The target is ribonuclease VapC from Chloroflexota.

Target sequence: MNELACVDTNVFIRLFTNDDPAQTAVAHALFLEGQKGTLSFVINDLIFAEIAWVLRKPYNLSPDAIRKHLLAITNMPFIEIRAADLTVQLTDALDLHVTKNIEFTDAYIASWMLEHGISIIYTFNSKHFSRVEGIDVRIPGK

Starting minibinder sequence: SREERKEELRKLLKALQQFPSPDPSEFKFGDNLEEAVDMTLEEVEKRGLEKPEDIILVVQEVAKEINQ

Backbone model:
Amino acid sequence: MNELACVDTNVFIRLFTNDDPAQTAVAHALFLEGQKGTLSFVINDLIFAEIAWVLRKPYNLSPDAIRKHLLAITNMPFIEIRAADLTVQLTDALDLHVTKNIEFTDAYIASWMLEHGISIIYTFNSKHFSRVEGIDVRIPGK
Amino acid sequence: SREERKEELRKLLKALQQFPSPDPSEFKFGDNLEEAVDMTLEEVEKRGLEKPEDIILVVQEVAKEINQ
């Protein structure tokens, strides 16, 4: 049984931008485990959209370059992209946002994970996800 | 054995070359695959590297050198 884990936006950003070559190499190593079939990954459409936004605003990539990056993700058979159930997920996300002082997008992702029985997330920024009970935060390479 | 380590590196470089990437030249070795394997093995042995991420960093350096 392959371990199923969510992958946070910043892992993809490190993979694509090479701003931190050590983290880029660690992201590659993580995804190579998926390519080998020892791990399976899942993201939702919010993470997918956030990747596009980060590539556009901070990194100033053209729409065509963003398309190439997002298509690369869709070509990774070890990553499943799922739609979010907005109604139930939003209520829980707002509760986490308020009660745990977590950025809304992270609270949204955490709420979605719990609703779908996904307990593991890979992220380089563990701060907010670590505040959520039931989530096993893993820093790639650690 | 050294031949086993070399075969493992060859598999790694092939996997990186086949990895879906928006920039396919990042790990493109072409006809230079065996040269890249030899260069990587030499540097890995010299630096005493064991962690996959450290080895992948060397592979990135080798790819840049070969593609210049």

Every structure and outcome here is a computed prediction, and none comes from an experiment.

Where does a candidate with the binder replacements F27W and I56D stand against the starting design, our first parent? Behind it in predicted binding. In the parent, F27 rests on target H28, and I56, in helix 3, lies against target A25, H28 and A29. The candidate has no reliable placement on the target. Burying a charge beside the alanines could be costly, but so could the larger ring.

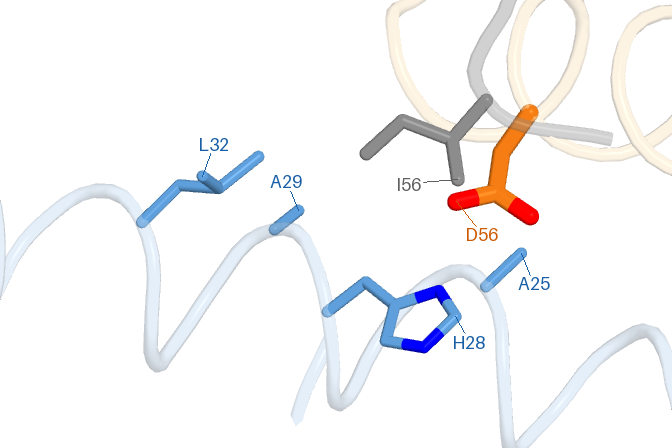
I56D is shown near target A25, H28, A29 and L32, with the old side chain gray, the new one orange and target residues blue. These views use one predicted model apiece and draw its polar contacts as dashes; some don't hold up in repeat predictions, and the text doesn't count them.

How do P22T and E53F alter the way the binder recognises the target? Predicted recognition worsens sharply. The loop residue P22 normally meets target F16, K68 and H69, while E53, in helix 3, lies on target A25 and V26. No dependable complex emerges, and this pair alone cannot tell us which replacement is responsible.

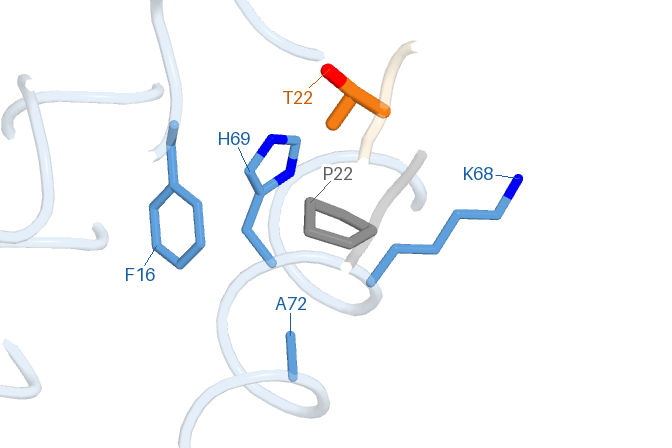
P22T is overlaid on the parent's pose near target F16, K68, H69 and A72.

Suppose F19Y and I56W are introduced: what happens to binding? It is predicted to weaken greatly. F19 reaches from a binder loop into a largely hydrophobic pocket of target L15, H28, F31, M76 and F78. Tyrosine adds a hydroxyl there, and tryptophan adds bulk where I56 meets the target helix. Either might disturb the fit, but the candidate's position is too uncertain to say.

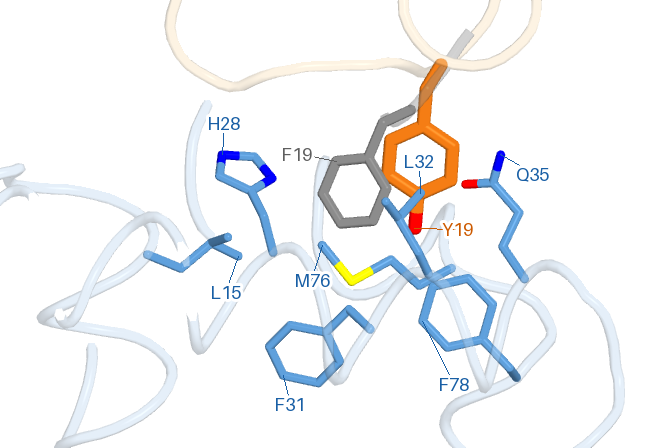
F19Y is overlaid on the parent's pose among target L15, H28, F31, M76 and F78.

Should we prioritize F19M with P22A? No, predicted binding falls. M19 touches target F31 and L32, giving up most of the ring's contacts. Binder A22 keeps target F16, exchanges K68 and H69 for T17, and forms a backbone hydrogen bond with target L15. Binder P20 trades target N75 for A72, and the backbone bond from A15 to target Q35 disappears. A less completely filled pocket may outweigh the new bond, though neither replacement is isolated.

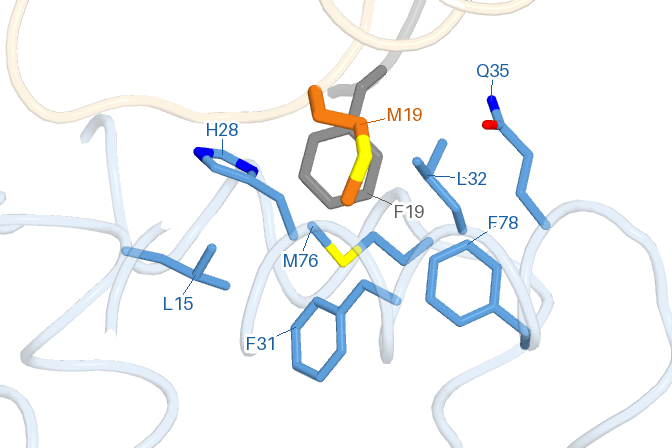
F19M is shown with target L15, H28, F31, L32, M76 and F78.

Say we engineer L16E into the binder: gain, loss, or no real change? A large predicted loss. L16, in helix 1, leans on target L32, and with glutamate there the binder finds no convincing arrangement. The likely reason is that a carboxylate gives up water to sit against leucine and gets little in return.

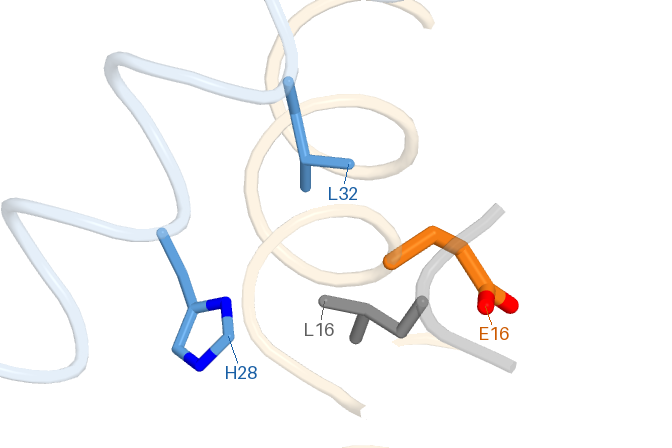
L16E is overlaid on the parent's pose beside target H28 and L32.

Where does L16E combined with L57I stand relative to the parent? Far behind in computed binding, again without a trustworthy complex. L57, in helix 3, normally contacts target P21 and A25. Since L16E alone is so damaging, we learn only that isoleucine does not rescue it.

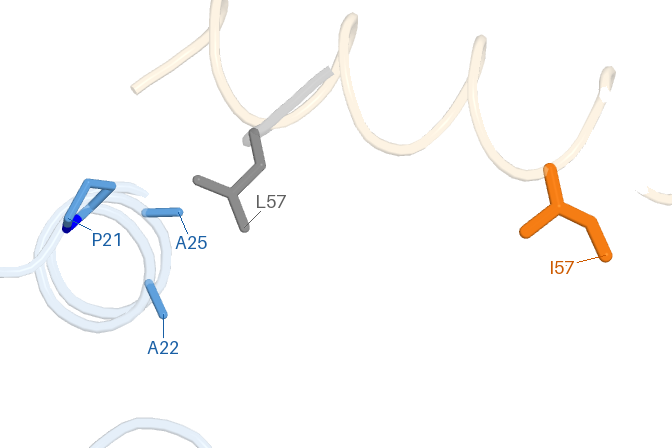
L57I is overlaid on the parent's pose near target P21, A22 and A25.

How do E26S and L57D change recognition? It is predicted to become much worse, and the binder's placement is unresolved. Serine may be too short to keep the hydrogen bond from loop residue E26 to target H28. Aspartate puts a charge where L57 covers the nonpolar target P21 and A25, another plausible cost.

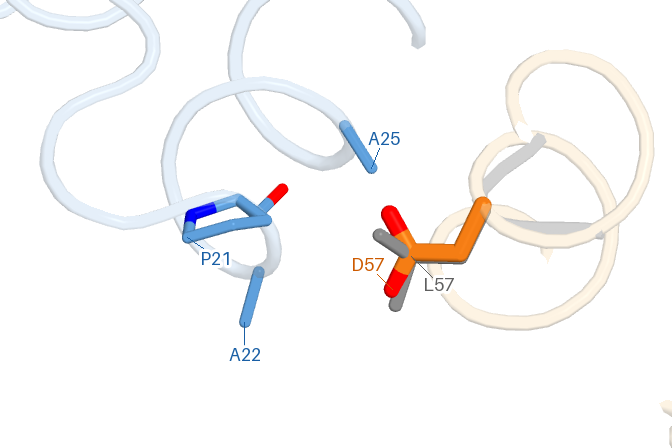
L57D is overlaid on the parent's pose beside target P21, A22 and A25.

Suppose we introduce A15L and F27L: what becomes of binding? It is expected to weaken. A15, in helix 1, bonds to target Q35 through its backbone, which leucine could in principle also do, and F27 lies against target H28. With no reliable structure for the candidate, the contacts do not explain the decline.

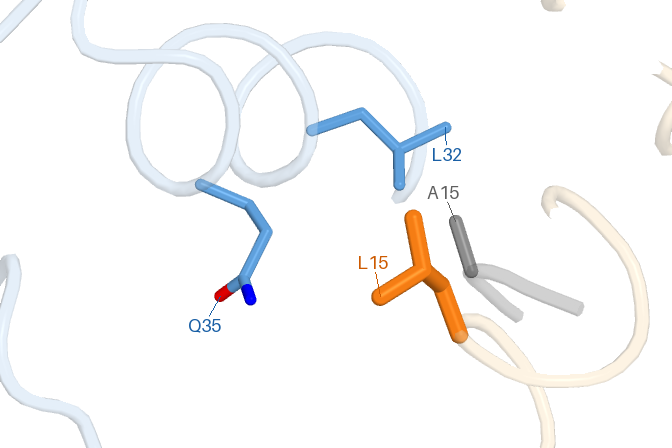
A15L is shown beside target L32 and Q35.

Does F19S with P52S deserve priority? No, modelled binding drops, and no clear docking emerges. P52, in helix 3, only grazes target A29, whereas F19 fills the pocket. Leaving that pocket to a small polar serine is the more obvious suspect, but removing proline could also affect the helix.

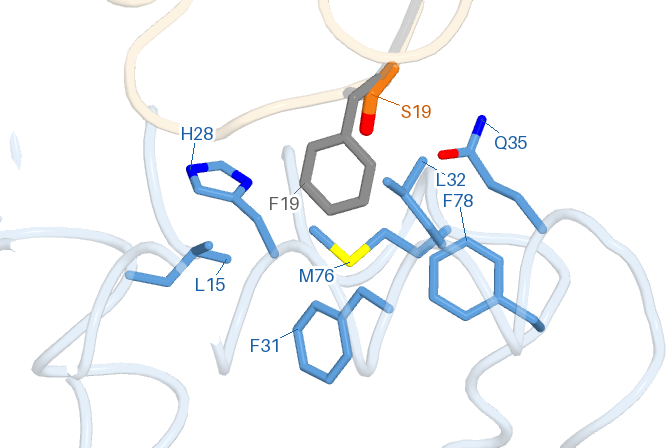
F19S is shown among target L15, H28, F31, M76 and F78.

Say we make F19R alone: gain, loss, or neither? A heavy loss in predicted binding, with no credible bound arrangement. Here position 19 is isolated. Arginine's charge presumably suits target L15, F31, M76 and F78 poorly, and the tyrosine, methionine and serine candidates are also consistent with a preference for a nonpolar ring.

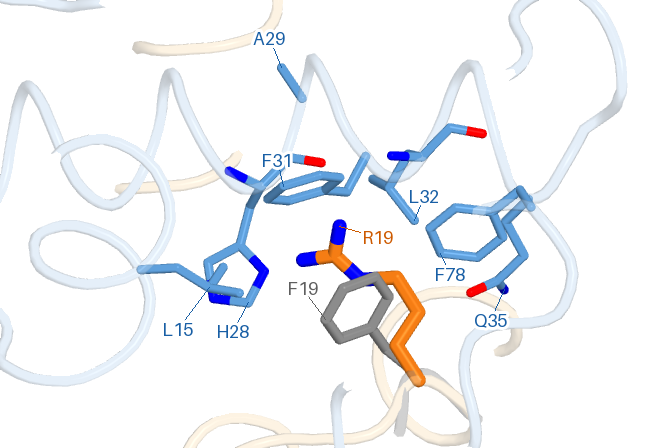
F19R is overlaid on the parent's pose near target L15, H28, F31, L32 and F78.

Where does E26V stand against the parent? About level in predicted binding, so the parent stays. The hydrogen bond to target H28 goes, and valine makes no lasting contact in its place. That bond apparently adds little, as is common for exposed polar contacts that compete with water.

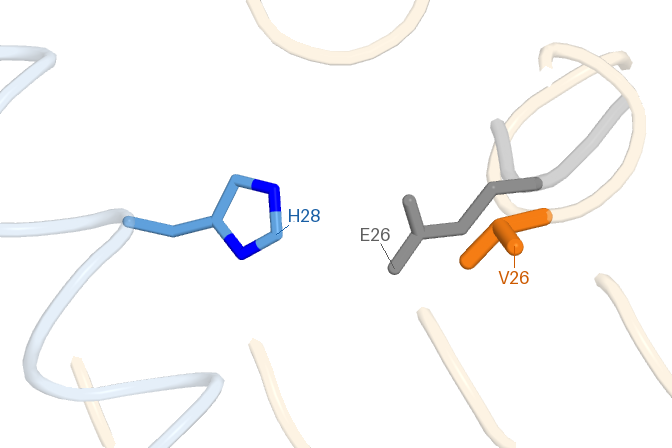
E26V is shown beside target H28.

How does I56V alter recognition? Predicted recognition worsens. Valine is just one carbon smaller, yet the binder can no longer be placed with confidence. Isoleucine probably matches the space over target A25, H28 and A29 closely, which would also fit the aspartate and tryptophan candidates.

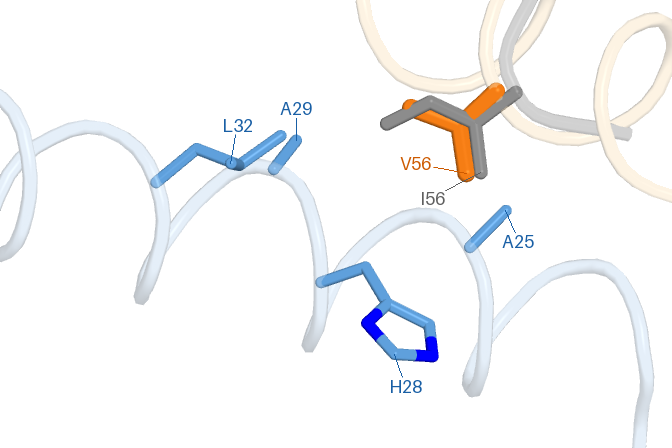
I56V is shown against target A25, H28, A29 and L32.

Suppose E53F comes in by itself: what happens? Binding is predicted to weaken greatly, with no settled complex, so this replacement could account for the earlier loss alongside P22T. Although E53 lies on the nonpolar target A25 and V26, more hydrophobicity does not help. Perhaps glutamate packs with its slender stem and leaves its charge in water, while a rigid ring cannot fit.

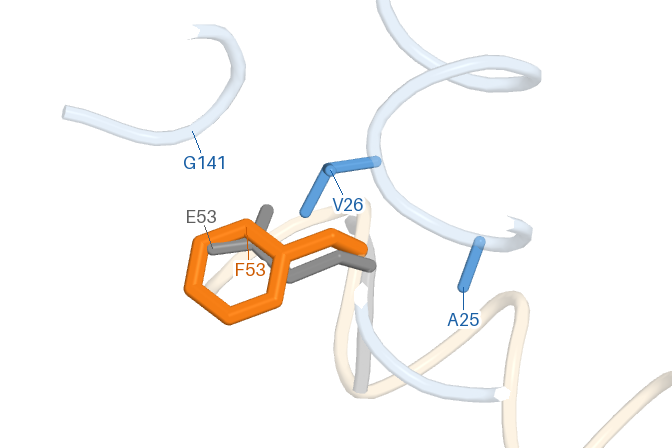
E53F is shown near target A25, V26 and G141.

Should we prioritize P22I with E26L? Yes, predicted binding rises, and this candidate becomes the parent. I22 leaves target K68 and H69 for T17, Y59 and L61, and makes a backbone-to-backbone hydrogen bond with target F16. L26 rests on target N18 instead of bonding to H28. Binder L16, F19 and P20 gain target H28, L32 and F16 respectively, while A15 loses its bond to target Q35, F19 loses target F78, and P20 loses target N75. Replacing proline frees a backbone NH and may let the loop settle differently, but the credit belongs to the pair.

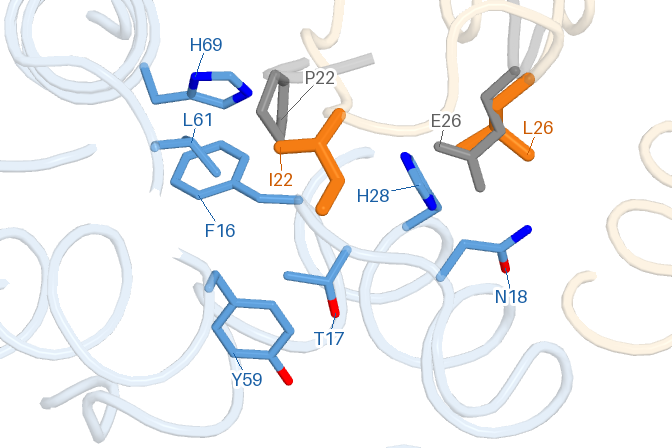
P22I and E26L are shown near target F16, T17, N18, H28, Y59 and L61, with the old binder overlaid on the new pose.

Say we add A15V and L26M to this parent: gain, loss, or no real change? A predicted loss. V15, like alanine, only brushes target L32 and Q35. M26 keeps target N18 and adds T24, but F19 loses target L32. That slip in the pocket may matter more than the added contact, and we cannot assign it to either replacement.

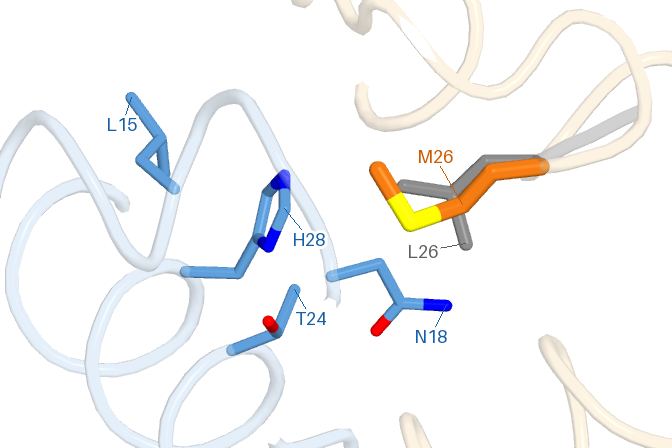
L26M is shown with target L15, N18, T24 and H28.

Where does Q60M stand relative to the parent? Ahead in predicted binding, and it is carried forward. Q60, in helix 3, hydrogen-bonds to the backbone of target P21, whereas M60 lies across target P21, T24 and A25. Covering this part of the target helix with a flexible nonpolar chain seems worth more than the polar bond.

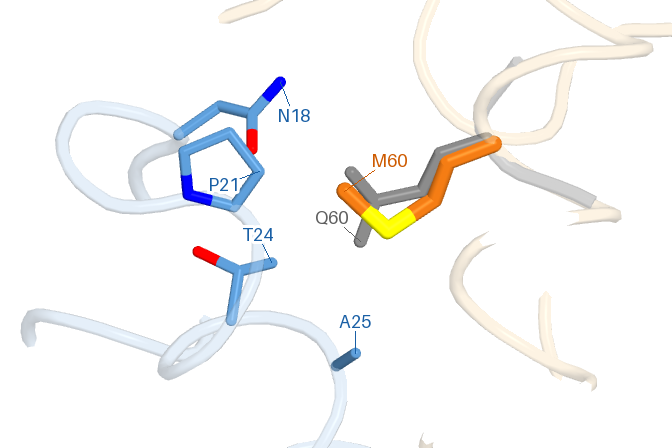
Q60M is shown beside target N18, P21, T24 and A25.

How do L16I and E53S affect recognition? It worsens in the prediction. I16 keeps target H28 and adds L32, and S53 still touches target A25 and V26. M60 loses target A25, while L26 picks up target N18, a contact that comes and goes between models. Helix 3 may sit less snugly, but the contacts offer no clear explanation.

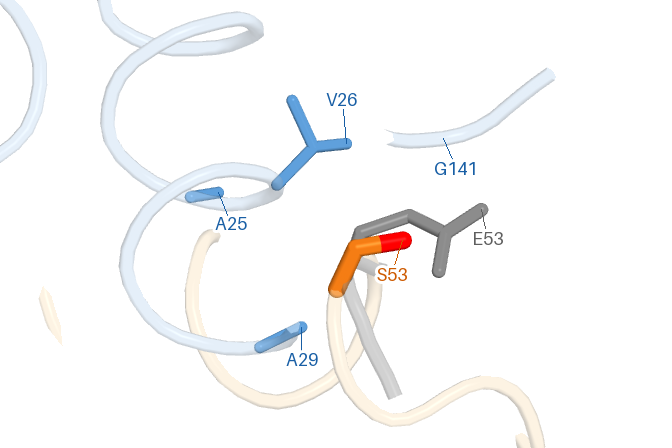
E53S is shown near target A25, V26, A29 and G141.

Suppose L12M and F27L are introduced: what happens to binding? It is predicted to improve, and both are kept. Position 12, in helix 1, merely skims target L32 before and after, and L27 lies on target H28 as phenylalanine does. L26 gains target N18 and M60 loses target P21. These small shifts leave the improvement unexplained. F27L also appears in the weaker candidate with A15L, so its partner or the changed parent seems to matter.

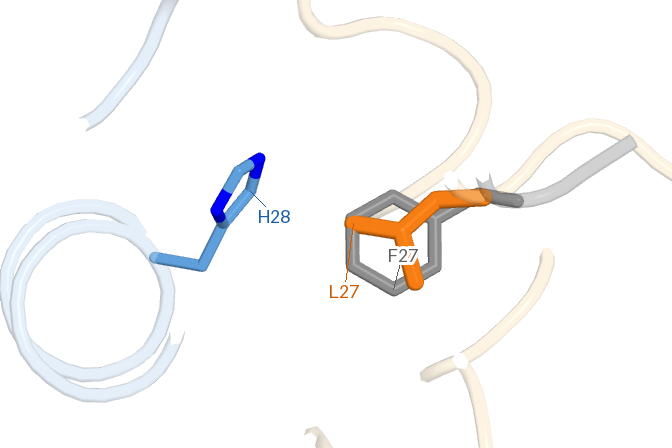
F27L is shown beside target H28.

The best design overall carries L12M, P22I, E26L, F27L and Q60M. It is predicted to bind far better than the start, with a confidently modelled interface.

Final sequence: SREERKEELRKMLKALQQFPSIDPSLLKFGDNLEEAVDMTLEEVEKRGLEKPEDIILVVMEVAKEINQ

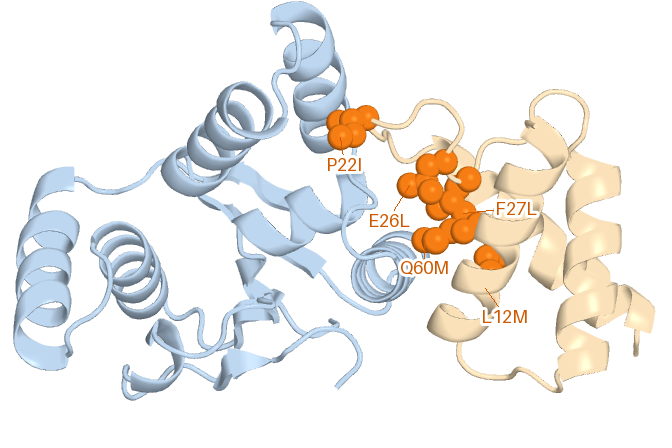
The whole final complex shows the target in pale blue and the binder in pale orange, with side chains that differ from the start as orange spheres.

What, then, does this target want from a binder? The predictions favor phenylalanine at binder position 19, seated among target L15, H28, F31, L32 and M76, with leucine at 16 against target H28 and L32. In the adjoining loop, P20 meets target F16, H69 and A72, while S21 and I22 hydrogen-bond to the backbone of target F16. I22 with L26, and M12 with L27, are supported as pairs only.

Along helix 3, the predictions favor closely fitting side chains around target A25: isoleucine at 56, leucine at 57 and methionine at 60, with glutamate retained at 53. They argue most directly against glutamate at 16, arginine at 19, a bulky ring at 53 and even a slight shortening at 56. Paired replacements also cast doubt on aspartate at 56 or 57, and on giving up phenylalanine at 19 for any other residue tried.